# Substitutions in a minibinder against the cytochrome c oxidase copper chaperone

An exposed leucine, flanked by an isoleucine and a phenylalanine, stood out on an otherwise highly charged helix of the target, the cytochrome c oxidase copper chaperone from Saccharomycetales. The starting design, a 94-residue minibinder, faced this helix with its own helices 4 and 5 and the loop between them.

Target sequence: MTETDKKQEQENHAECEDKPKPCCVCKPEKEERDTCILFNGQDSEKCKEFIEKYKECMKGYGFEVPSAN

Starting binder: SAAEAFLRAIRRLRAQGLSDEQIARRLVRRLKRRAPRAYRRLLENYDEEEIESSLRVIVRAQRRGGVSPANVRQVVSLRFPDVPAEVILEALAQ

The two are predicted to dock like this:
């Protein structure tokens, strides 16, 4: 351990409050997606539109949603 | 499976007269008690209300019937990707 460990200065940057957190946006769309998956399964044709609607909502806030596989 | 046991646990709580909200709160307490390290990991990315809300979606769907254990596992994995779904489901099952 060196003395520089005590000088951890400002190399951060965390100003994520410019936009809401991923857990906090698109909640209705997330609930619709998950409800569809609960009844039909993730790969069901019925759920494709809900998965895409959630992805589009998140994209509007600048978040990327992993592929649903 | 743990997902089957979890769905049975929801049914038992409902048979006791608990509302969907009360069941979800009880499930958060089970997760915190039975998998405290996993619960702390979830709190790094979610607040307790979001965790409870995620469980409440499953509870509401279970009331309607037709929810399969495999589909529950899929939703748990999608909502909580940082913790293995089995760890969460086992804690919630009993």
């Amino acid at each position: 351990m060196t003395e520089t460990d005590k000088k951890q200065e400002q190399e951060n940057h965390a100003e994520c409050e410019d936009k809401p957190k991923p857990c906090c946006v698109c909640k209705p769309e997330k609930e619709e997606r998950d409800t569809c998956i609960l009844f039909n399964g993730q790969d069901s044709e019925k759920c494709k539109e809900f998965i895409e609607k959630y992805k589009e909502c998140m994209k509007g806030y600048g978040f990327e949603v992993p592929s649903a596989n | 499976s743990a997902a089957e046991a979890f769905l049975r646990a929801i049914r038992r709580l409902r048979a006791q007269g608990l509302s969907d909200e009360q069941i979800a709160r009880r499930l958060v307490r089970r997760l915190k008690r039975r998998a405290p390290r996993a619960y702390r990991r979830l709190l790094e990315n979610y607040d307790e209300e979001e965790i409870e809300s995620s469980l409440r979606v499953i509870v509401r769907a279970q009331r309607r019937g037709g929810v399969s254990p495999a589909n529950v596992r899929q939703v748990v994995s999608l909502r909580f990707p940082d913790v293995p779904a089995e760890v969460i489901l086992e804690a919630l099952a009993q």

All structures and binding effects described here were computed, and none was measured. Each variant was built on and compared with the incumbent, the best design up to that point. Residues belong to the binder unless marked as the target's.

## Variant 1

Y46N with V67I ranked better than the start, and both were carried forward. I67 lay against target L38 and F39 as the valine had, while the smaller N46 only grazed target C23, where the tyrosine had rested. Isoleucine's extra carbon may have filled the hydrophobic patch better, but neither loop substitution was tested alone.

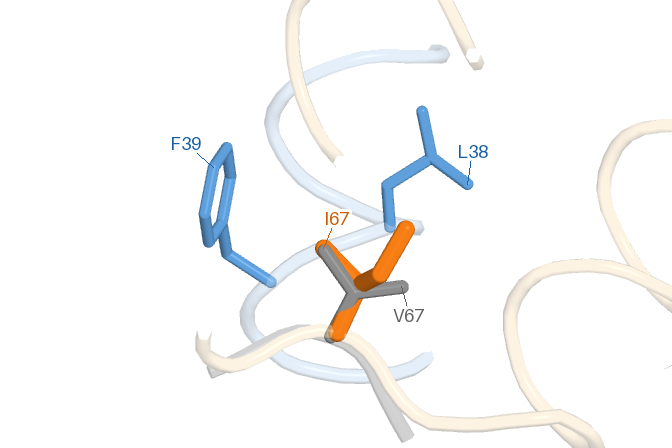
V67I beside target L38 and F39, with the old side chain gray, the new one orange and target residues blue. In every panel, a dashed line is a polar contact in that particular model; the text follows the consensus of the predictions, so the two can differ.

## Variant 2

I58L, V72W, Q74Y and R79Y ranked far worse, with no reliable placement on the target. I58 had touched target L38, Q74 had hydrogen-bonded to the backbone of target Q42, and R79 had paired with target D34. Three new aromatics on helix 5 may have crowded this face while removing polar anchors.

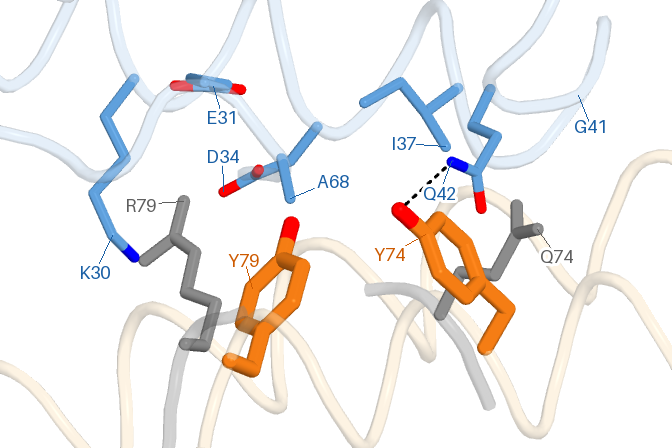
R79Y and Q74Y near target K30, D34, I37 and Q42.

## Variant 3

Predicted binding was far weaker with E50A, R64I, Q74R and R79F. No dependable complex emerged. Alanine and phenylalanine could not replace the salt bridges from E50 to target K27 and K30 and from R79 to target D34, a plausible cost, although the residues facing target F39 and Q42 changed too.

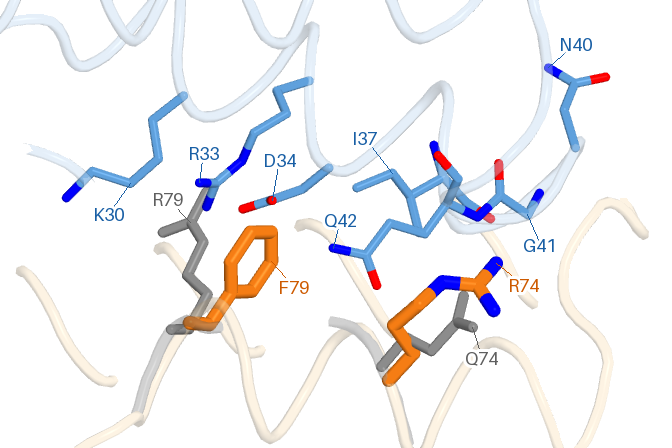
R79F and Q74R overlaid on the incumbent's pose, near target K30, R33, D34 and Q42.

## Variant 4

D47T, A70R, R73E and D82H outperformed the incumbent in silico, and all were kept. Loop residue D47 had brushed target C16 and C23, whereas T47 settled against target E15. Removing a negative charge near that glutamate may have helped. The other positions made no lasting target contact before or after, though indirect contributions remained possible.

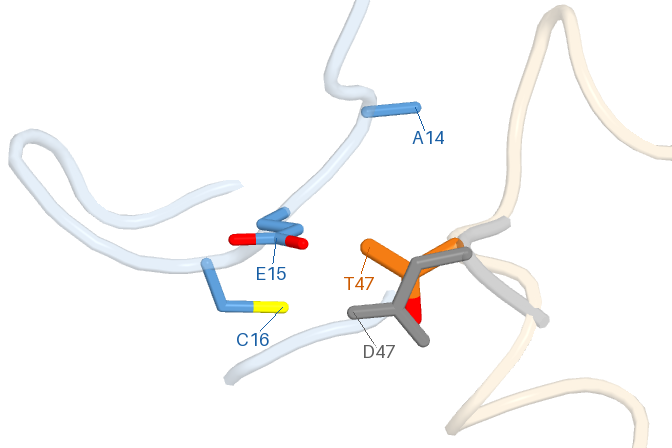
D47T beside target A14, E15 and C16.

## Variant 5

The loop substitutions T47Y and G66Y were expected to reduce affinity greatly. T47 had rested on target E15 and G66 had skimmed target F39, but the variant's position was uncertain. The rings may have been too bulky for these loops.

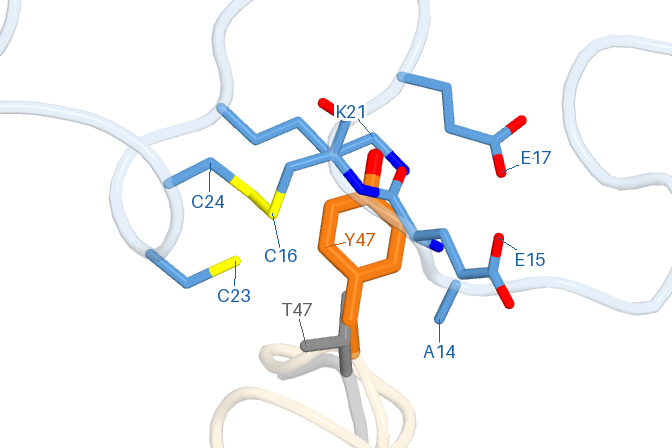
T47Y overlaid on the incumbent's pose, near target E15, C16 and C23.

## Variant 6

With E50Y and Q74Y the design ranked about the same, and the incumbent stayed. On helix 4, Y50 lay against target C23 and K30, giving up the salt bridges to target K27 and K30. On helix 5, Y74 lost the backbone hydrogen bond to target Q42 but touched both that residue and target I37. R79 also moved out of contact with the like-charged target K30. New packing and reduced repulsion may have offset the lost polar bonds.

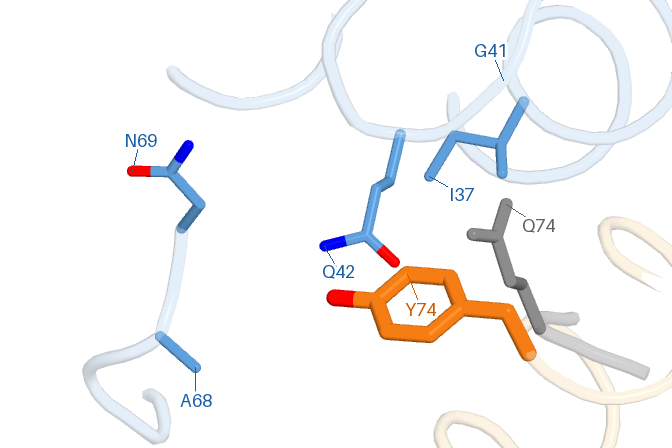
Q74Y near target I37, G41 and Q42.

## Variant 7

E49H and G65A underperformed in silico. Position 49 on helix 4 had no stable target contact in either form, and loop position 65 stayed at the fringe of target F39. Elsewhere, A61 lost contact with target L38, perhaps because replacing the flexible glycine altered the end of helix 4.

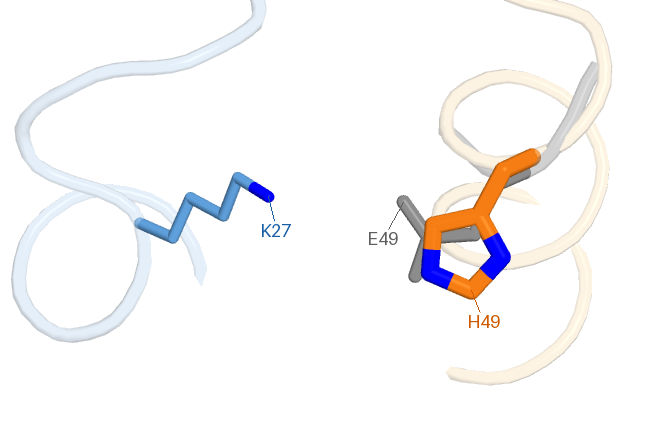
E49H with target K27.

## Variant 8

A design carrying E50R and V57R was predicted to bind far worse. R57 gained a salt bridge to target E31, but R60 lost its own to that glutamate. R50 put a positive charge beside target K27, where E50 had paired with target K27 and K30, and A61 came off target L38. Charge reversal opposite these lysines was a likely liability.

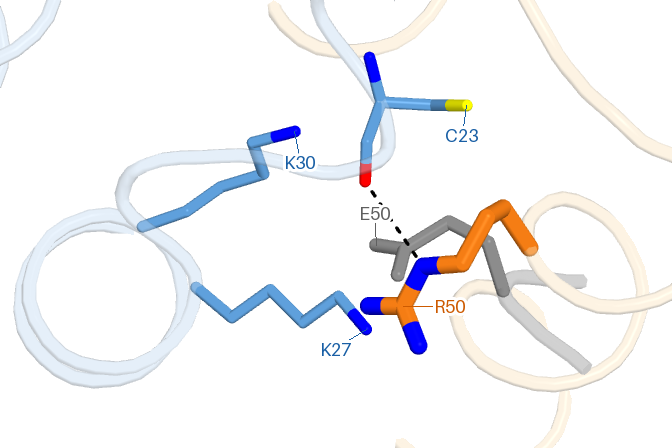
E50R near target C23, K27 and K30.

## Variant 9

R64L with V75F ranked far worse. L64 still met target F39. V75 had nestled among target D34, I37 and L38, whereas F75 lost the isoleucine. N71 shifted a backbone hydrogen bond from target I37 to F39, V57 left target E31, and E50 lost its bridge to target K27. The large ring may have pushed the helices out of alignment.

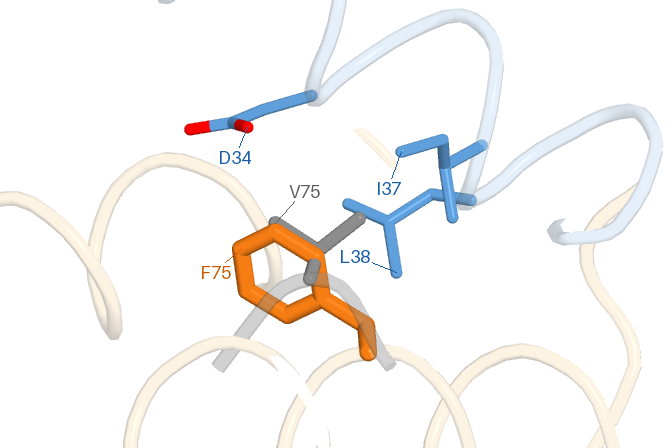
V75F among target D34, I37 and L38.

## Variant 10

A61I, R64M, N71M and L78Q underperformed by a wide margin in silico, leaving no trustworthy pose. The small A61 had fitted against target L38 and F39, and N71 on helix 5 had hydrogen-bonded to the backbone of target I37 and L38. Added bulk at 61 and loss of the amide at 71 were both possible causes.

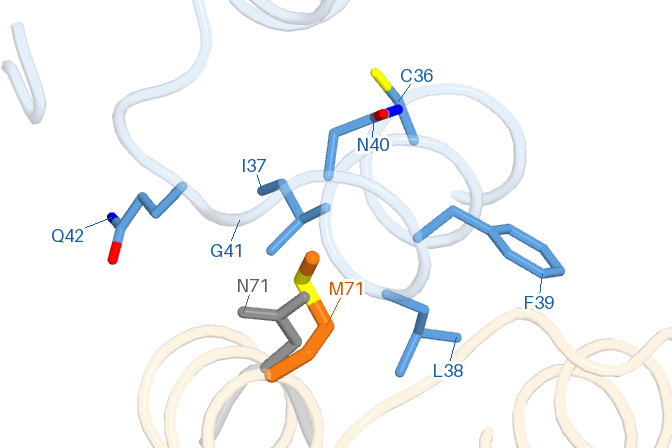
N71M overlaid on the incumbent's pose, near target I37, L38 and F39.

## Variant 11

For E49Y, R64K, G66A and N71Q, predicted binding was far weaker. The complex could not be modelled with confidence. Glutamine retained the amide, but its extra length may have spoiled the hydrogen bonds to the backbone of target I37 and L38. Replacing R64, which had covered target F39, could also have mattered.

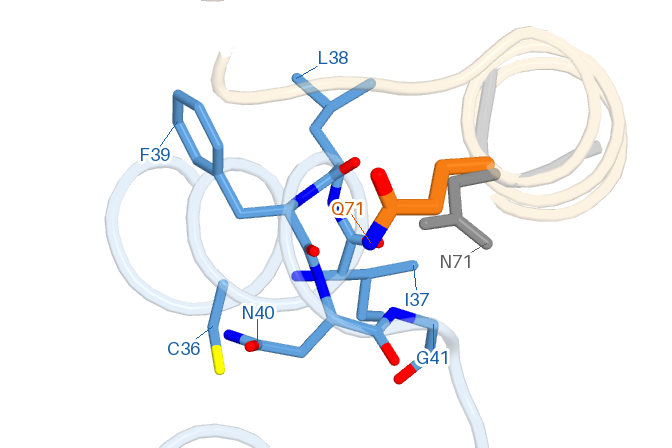
N71Q overlaid on the incumbent's pose, near target I37, L38 and F39.

## Variant 12

N46L, E50W, V57T and G65F ranked far worse. W50 kept the contact with target C23 but lost the bridges to target K27 and K30. T57 added a hydrogen bond to target E31, F65 merely grazed target F39, and L46 had no stable contact. Variant 6 had lost the same bridges without falling in rank, so their loss alone seemed an incomplete explanation.

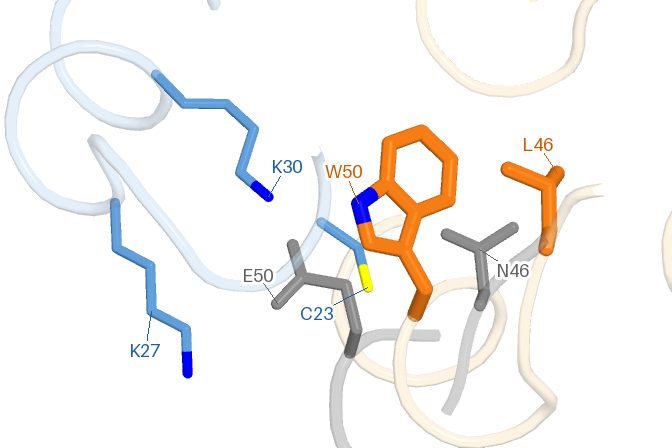
E50W and N46L near target C23, K27 and K30.

## Variant 13

Together, N46L, R60K, G65S and L78S were expected to reduce affinity sharply. K60 preserved the salt bridge to target E31, and S78 on helix 5 hydrogen-bonded to target R33, where leucine had packed. N71 gained contact with target I37, but E50 lost its bridge to target K27 and A61 left target L38, suggesting a disturbed fit along helix 4.

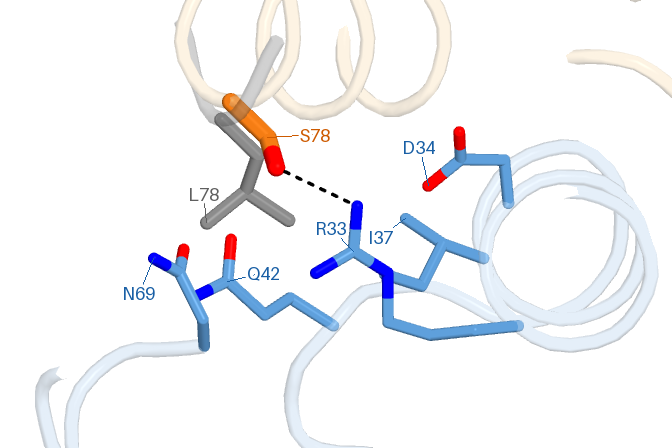
L78S near target R33, D34 and I37.

## Variant 14

With K32R, L42I, G66P and S77R the design was predicted to bind better and became the incumbent. Positions 32, 42 and 77, on helices 2, 3 and 5, made no persistent target contact, and P66 only skimmed target F39, as glycine had. R60 even lost its bridge to target E31, so the contacts did not explain the gain. Proline may have stiffened the loop in a useful shape.

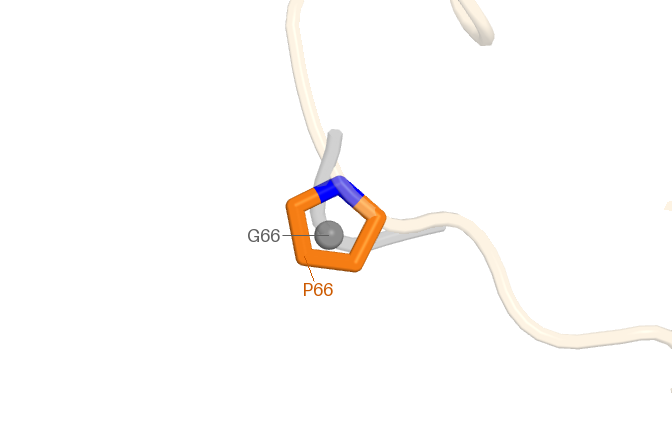
G66P, with no target residue near enough to be drawn.

## Variant 15

E44A, I58Y, V75A and L78T underperformed heavily in silico. Y58 still touched target L38, and T78 gained a hydrogen bond to target Q42. However, A75 no longer reached target D34, R79 lost its bridge to that aspartate, and N71 lost its hydrogen bond to target I37. Alanine may have been too small to seat helix 5.

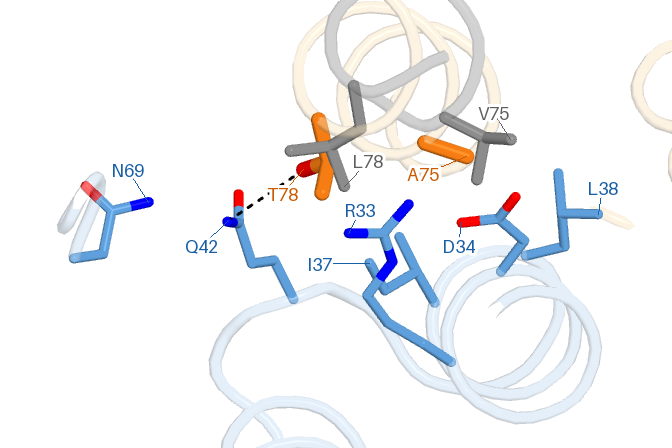
L78T and V75A near target R33, D34, I37, L38 and Q42.

## Variant 16

Predicted binding was much weaker for N45W, N46F, R64V and N71L. Positions 45 and 46 lost their faint contact with target C23, V64 fell short of target F39, and Q74 stopped packing against target Q42. L71 touched target L38 through G41 but could not make asparagine's hydrogen bonds, and the broader contact apparently did not cover these losses.

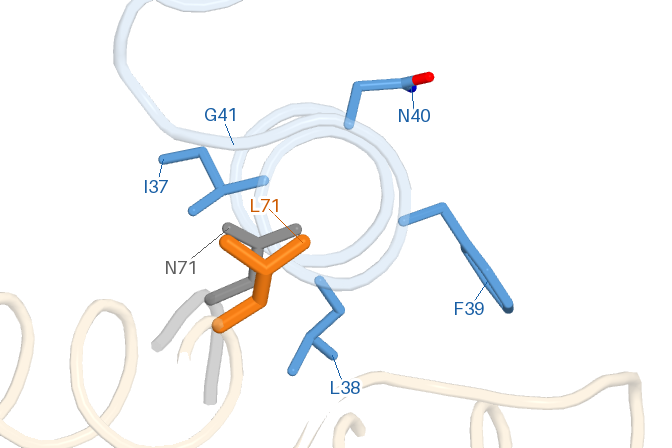
N71L beside target I37, L38, F39, N40 and G41.

## Variant 17

L43Q, R64Y, N71M and L78Y ranked far worse. The binder shifted, with Y64 off target F39, M71 lacking the backbone hydrogen bonds, and Y78 against target R33, I37 and Q42. E49 replaced E50 as the partner of target K27, S54 hydrogen-bonded to target D34, and I58 left target L38. Losing the anchors at 64 and 71 may have allowed the slide.

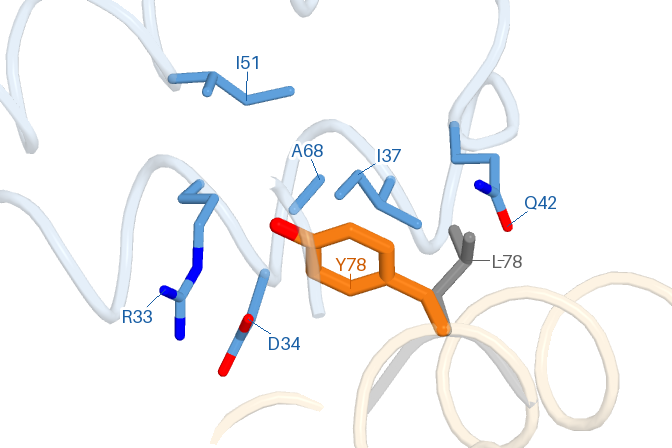
L78Y near target R33, I37 and Q42, with the incumbent overlaid on the new pose.

## The final design

Variant 14 was the best overall and ranked far better than the start, with a confidently predicted interface. It carried K32R, L42I, Y46N, D47T, G66P, V67I, A70R, R73E, S77R and D82H.

Final binder: SAAEAFLRAIRRLRAQGLSDEQIARRLVRRLRRRAPRAYRRILENNTEEEIESSLRVIVRAQRRGPISPRNVEQVVRLRFPHVPAEVILEALAQ

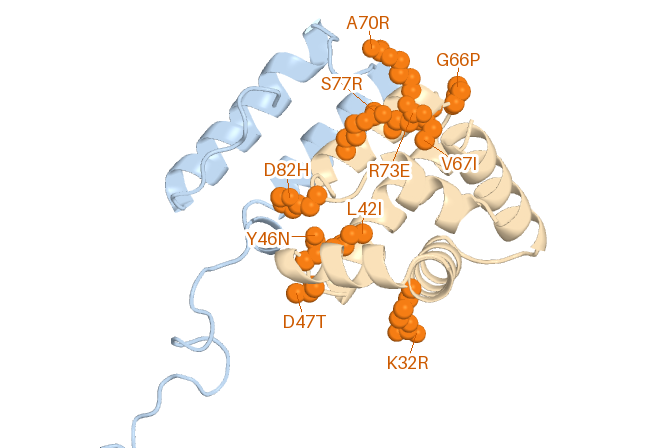
The final complex, with the target pale blue, the binder pale orange and side chains that differ from the start as orange spheres.

## What the target wanted from a binder

The predictions favored compact hydrophobic side chains around target L38 and F39, supplied by I58, A61, I67 and V75, with R64 lying against the phenylalanine. They also favored asparagine at 71, bonded to the backbone of target I37 and L38. Every variant that changed 64, 71 or 75 ranked far worse, although always alongside other substitutions.

Around this center, the preferred design paired E50 with target K27 and R79 with target D34, rested V57 on target E31 and L78 on target R33, and bonded Q74 to the backbone of target Q42. Tyrosines at 50 and 74 were tolerated together. Gains came from sets of changes in loops and outside the contact face. The predictions argued against combinations that put a positive charge at 50, enlarged or shrank V75, or traded the hydrogen bonds of N71 for hydrophobic contact.